Client: A phenylalanine sits in a loop of this target, a RidA family protein from Vibrionaceae, and the starting nanobody contacts it from both CDR2 and CDR3. How do mutations in the binder change its grip on this site?

Target: MIKTISPMGRYSKAKIVNGTVYLCGQFSTDLTLDVKGQSDNTFAQVDALLAECGVDKSKILSIMVHLNDIANDYAAFNEAYDAWIAGDEAPVRTCVEAKMFSEQCLVELTIIATQE

Starting nanobody: QVQLVESGGGSVQAGGSLRLSCVASGDIKFIMEMGWFRQAPGKEREGVAALQVIYENTYYADSVKGRFTVSLDNAKNTVYLQMNSLKPEDTALYYCAAGLTLKESLLKPEDVDYWGQGTQVTVSA

Consultant: The structures, and whether each change helps or hurts binding, come from computation without experimental confirmation. Numbering runs sequentially along each chain, with no antibody scheme.

Client: The first trial is M32T/I54T/T101Y. Binder M32 in CDR1 rests on target T29 and L31, I54 in CDR2 on target F27 and F101, and T101 in CDR3 on target T29. What happens?

Consultant: The combination is predicted to weaken binding, and no reliable bound arrangement emerges. Two hydrophobic side chains become smaller and more polar while a third position gains bulk. Any of these could be responsible.

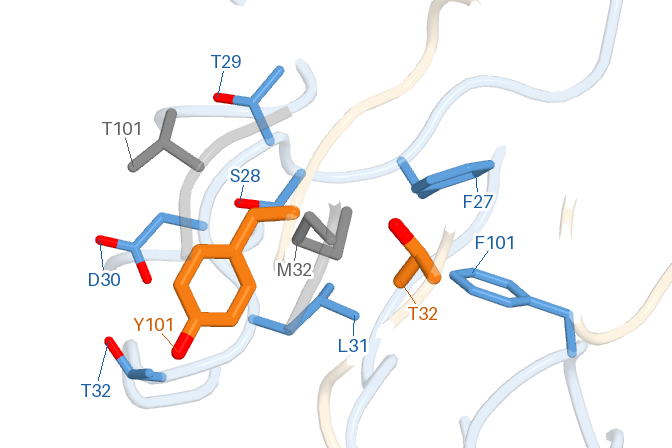
Binder M32T and T101Y near target T29, L31 and F101, with old side chains gray, new ones orange and target residues blue. Here and below, any dashes link polar atoms that lie close in one sampled model; the text counts only contacts that most of the models share.

Client: What about K29Q/I54L/N57M? Binder K29 in CDR1 lies against target Q104, I54 against the two phenylalanines, and N57 in CDR2 just grazes target M8 and Y11.

Consultant: Predicted binding is reduced, and the nanobody's placement is uncertain. Leucine branches differently from isoleucine and may fit the rings less well, but its effect cannot be separated from the other two. The starting design stays.

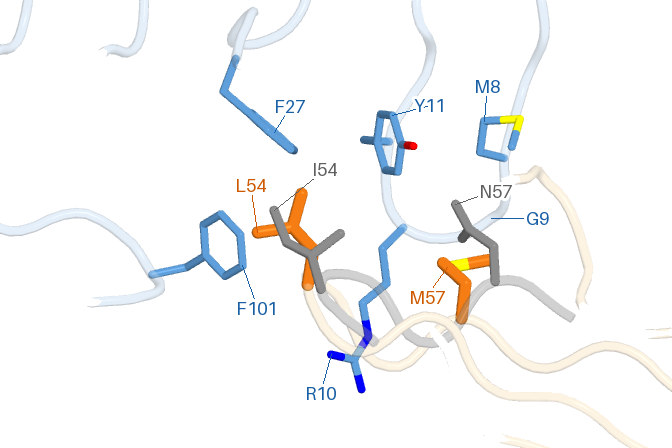
Binder N57M and I54L near target M8, Y11, F27 and F101.

Client: And L102Y? This CDR3 leucine packs against target F27 and T29, and its backbone hydrogen-bonds to the backbone of T29.

Consultant: It is predicted to weaken binding, with no dependable model of the complex. The backbone bond probably holds this position close to the target, leaving little room for a rigid ring.

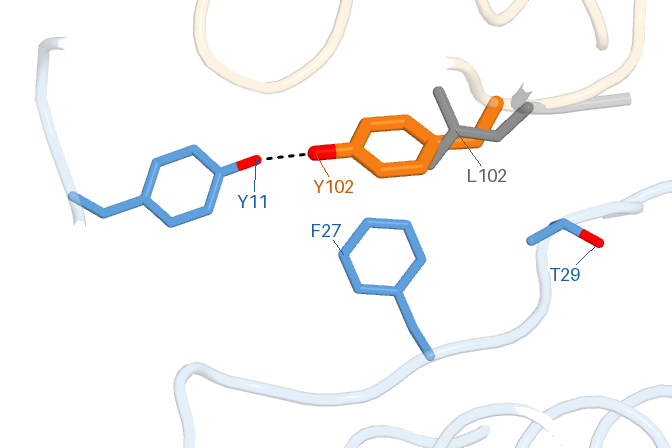
Binder L102Y beside target Y11, F27 and T29.

Client: How does I54V fare, where the binder's isoleucine meets target F27 and F101?

Consultant: Predicted binding is improved, and this becomes the best design so far. Valine keeps both contacts with one carbon fewer. The contacts alone don't explain the gain, though a compact, branched, nonpolar side chain may sit more comfortably against the rings.

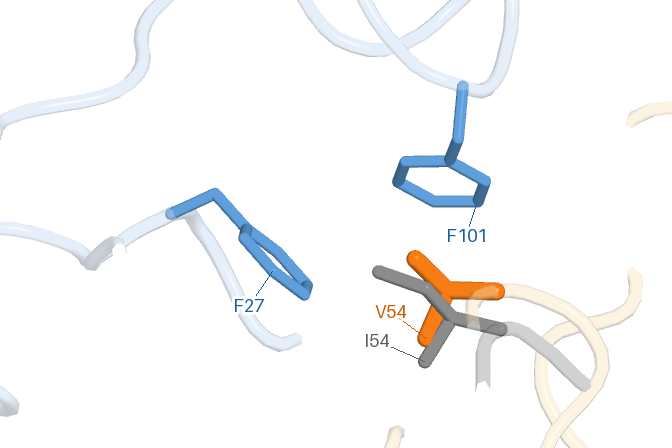
Binder I54V against target F27 and F101.

Client: With V54 in place, what does L102Y do? The leucine still touches target F27 and T29 and makes its backbone bond.

Consultant: Once more it is predicted to weaken binding, and the binding mode is unresolved. Trimming position 54 apparently does not make room for tyrosine here.

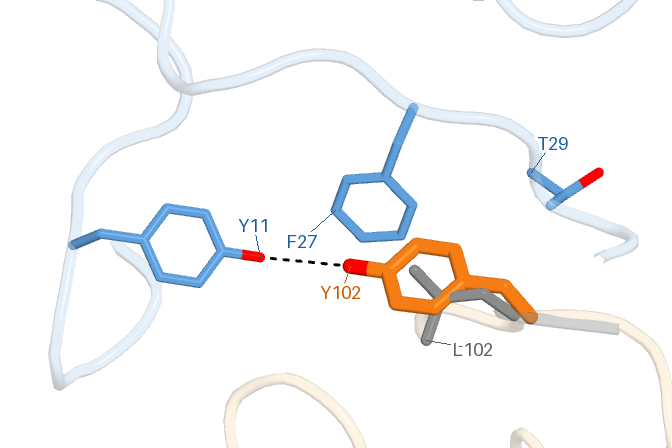
Binder L102Y on the V54 background, near target Y11, F27 and T29.

Client: Next is F30W in CDR1, where the binder's phenylalanine lies across target L31, T32 and Q104.

Consultant: Predicted binding is greatly reduced, and the nanobody finds no convincing position. Tryptophan is also aromatic, but its fused rings are probably too broad for this spot.

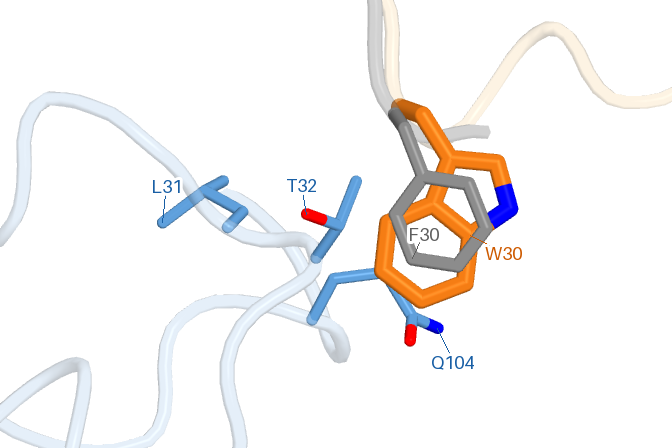
Binder F30W beside target L31, T32 and Q104.

Client: What of M34F? That CDR1 methionine has no consistent contact with the target.

Consultant: Predicted binding is essentially unchanged, so the mutation is not carried forward. Phenylalanine makes no lasting contact either, which fits a position outside the interface.

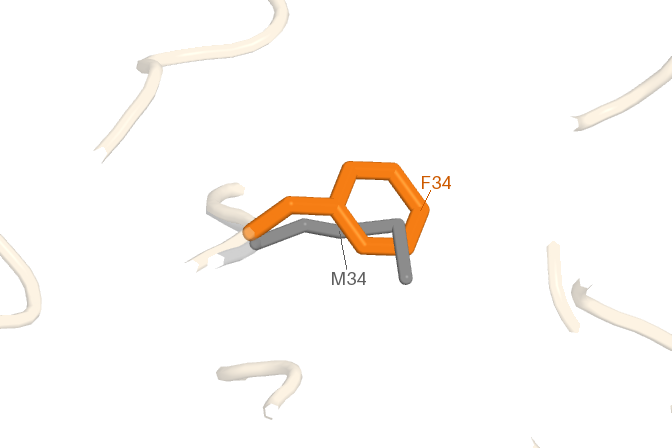
Binder M34F, with no target residue close enough to draw.

Client: And M32W? In the best design so far, binder M32 touches target T29, L31 and F101.

Consultant: That is predicted to weaken binding sharply, leaving no trustworthy bound structure. Methionine can bend to fit among its neighbours, whereas a large, flat indole probably crowds them.

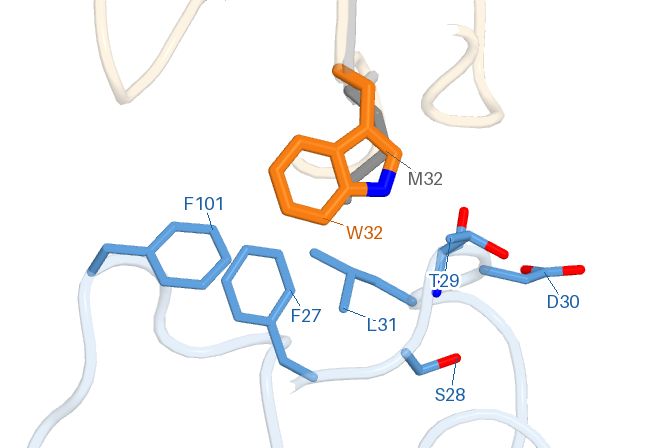
Binder M32W among target F27, T29, L31 and F101.

Client: Consider Y55S/N57L/T101Q. Binder Y55 in CDR2 packs against target Y11 and F27 and makes a backbone hydrogen bond to R10. N57 now hydrogen-bonds to the backbone of target M8 and touches Y11, while T101 rests on target T29.

Consultant: Predicted binding is reduced. S55 keeps only target Y11, L57 touches M8 without a hydrogen bond, and Q101 shifts to target D30. Binder E56 gains a salt bridge with target R10, but the lost ring packing and hydrogen bonds may outweigh it. No single mutation can be blamed.

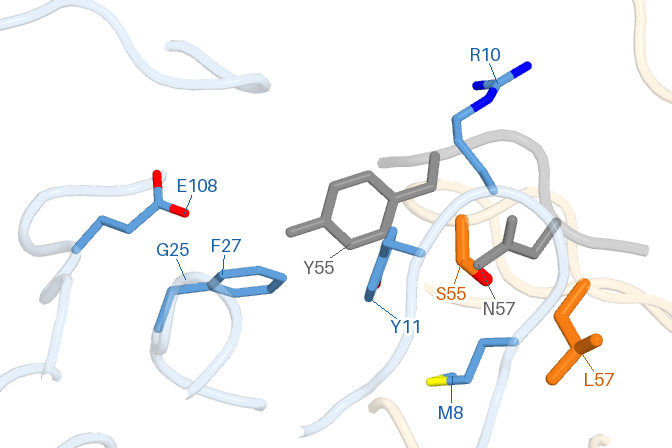
Binder Y55S and N57L near target M8, R10, Y11 and F27.

Client: What about Y55I alone, replacing the tyrosine that meets target R10, Y11 and F27?

Consultant: It is predicted to weaken binding, and no clear docking arrangement remains. Hydrophobicity alone seems insufficient here. A flat ring probably suits the target's Y11 and F27 better than a branched chain does.

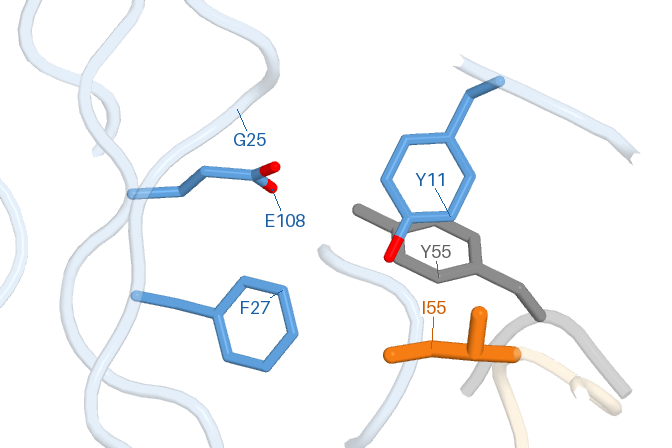
Binder Y55I beside target Y11 and F27.

Client: Then comes E33R/Y55H/T101K. Binder E33 in CDR1 has no persistent target contact, Y55 meets target R10, Y11 and F27, and T101 touches target T29.

Consultant: Predicted binding is greatly improved, and all three mutations join V54 in the best design so far. H55 keeps the packing against target Y11 and F27, though not the bond to R10. K101 moves to target D30, and R33 still makes no steady contact. Binder N57 trades its bond to the target M8 backbone for one to Y11, binder E104 picks up M8, and binder M32 leaves target T29.

Histidine preserves a flat ring, and the added positive charge may suit the acidic D30, although no salt bridge appears there. Q101 also reached D30 in a design that fared worse, so that contact is no guarantee. The credit belongs to the set.

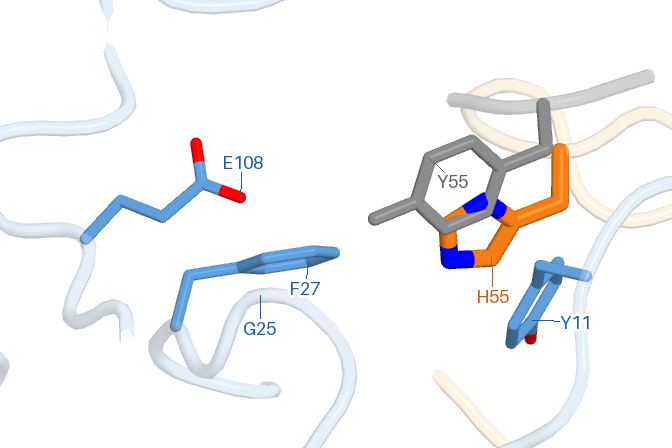
Binder Y55H beside target Y11 and F27.

Client: How about E104D in CDR3? The binder's glutamate touches target M8 and K13 and forms a salt bridge with that lysine, which sits on a strand.

Consultant: It is predicted to strengthen binding and is carried forward. D104 keeps the salt bridge and the M8 contact but loses the packing against K13, and binder M32 slips off target F101. Nothing gained in the contacts explains the result. Perhaps the shorter side chain holds the same charge in place with less flexibility to lose.

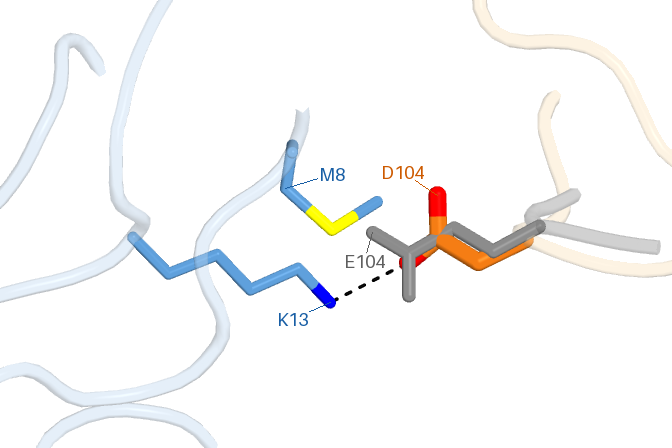
Binder E104D beside target M8 and K13.

Client: And N57Y? The binder's asparagine currently touches target M8 and hydrogen-bonds to Y11.

Consultant: Predicted binding stays about level, so N57 remains. Y57 lies against target M8 and G9 without the bond to Y11. Binder M32 regains target F101, while H55 loses target F27 and D104 loses M8. The gains and losses plausibly cancel.

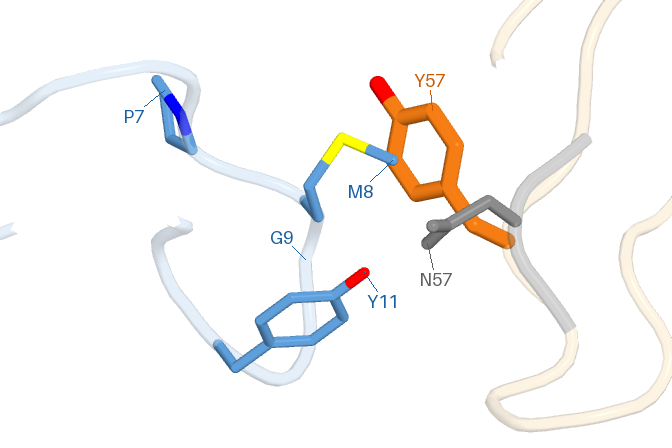
Binder N57Y near target M8, G9 and Y11.

Client: What happens with D104T, where the binder's aspartate touches target M8 and pairs with K13?

Consultant: Predicted binding is much reduced, and the complex can no longer be modelled with confidence. Threonine is similar in size but uncharged, so it cannot form the salt bridge. Since both glutamate and aspartate do, negative charge is probably what this position needs.

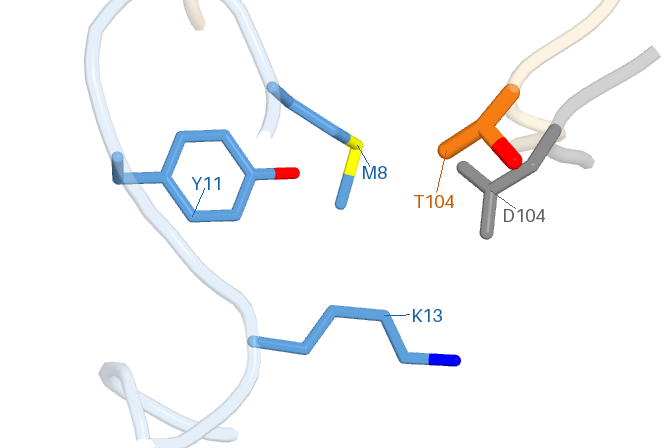
Binder D104T near target M8, Y11 and K13.

Client: And F30Y, at the binder ring that lies across target L31, T32 and Q104?

Consultant: It makes little difference to predicted binding and is not kept. Y30 holds the same contacts, and binder M32 touches target F101 again. The site seems to accommodate an added hydroxyl, though not the width of tryptophan.

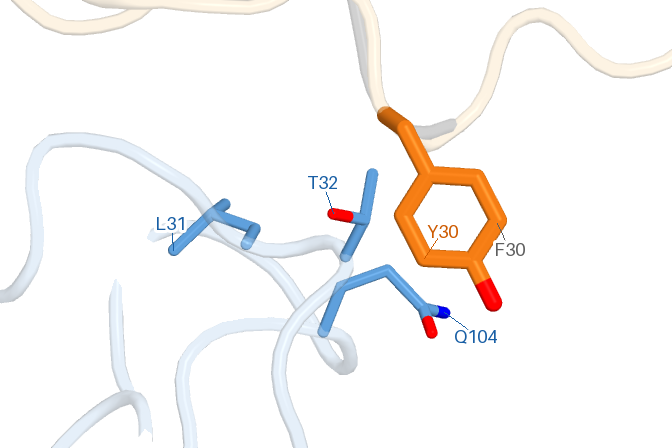
Binder F30Y beside target L31, T32 and Q104.

Client: Which design is best overall?

Consultant: The one carrying E33R/I54V/Y55H/T101K/E104D. Its predicted binding is greatly improved over the start, although the modelled interface is only moderately confident.

Final nanobody: QVQLVESGGGSVQAGGSLRLSCVASGDIKFIMRMGWFRQAPGKEREGVAALQVVHENTYYADSVKGRFTVSLDNAKNTVYLQMNSLKPEDTALYYCAAGLKLKDSLLKPEDVDYWGQGTQVTVSA

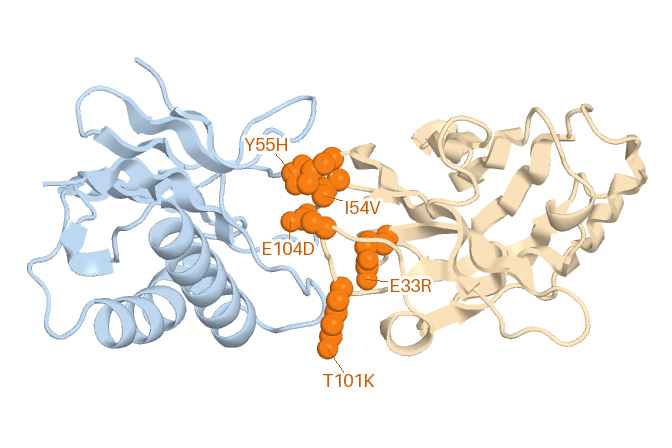
The whole final complex, with the target pale blue, the binder pale orange and side chains that differ from the start as orange spheres.

Client: So what does this target want from a binder?

Consultant: The predictions favor closely fitted side chains around target F27: valine at binder position 54, a flat ring such as histidine at 55, and leucine at 102, whose backbone bonds to target T29. Along target L31, they favor phenylalanine or tyrosine at binder 30 and flexible methionine at 32. Opposite target K13 they favor an acid at binder 104, preferably aspartate.

Around this core, binder K29 meets target Q104, E56 pairs with target R10, and N57 bonds to target Y11, though tyrosine at 57 does about as well. Binder R33 and K101, the latter beside target D30, are supported only together with H55. The predictions argue against tryptophan at binder 30 or 32, isoleucine at 55, tyrosine at 102, and removing the negative charge at 104.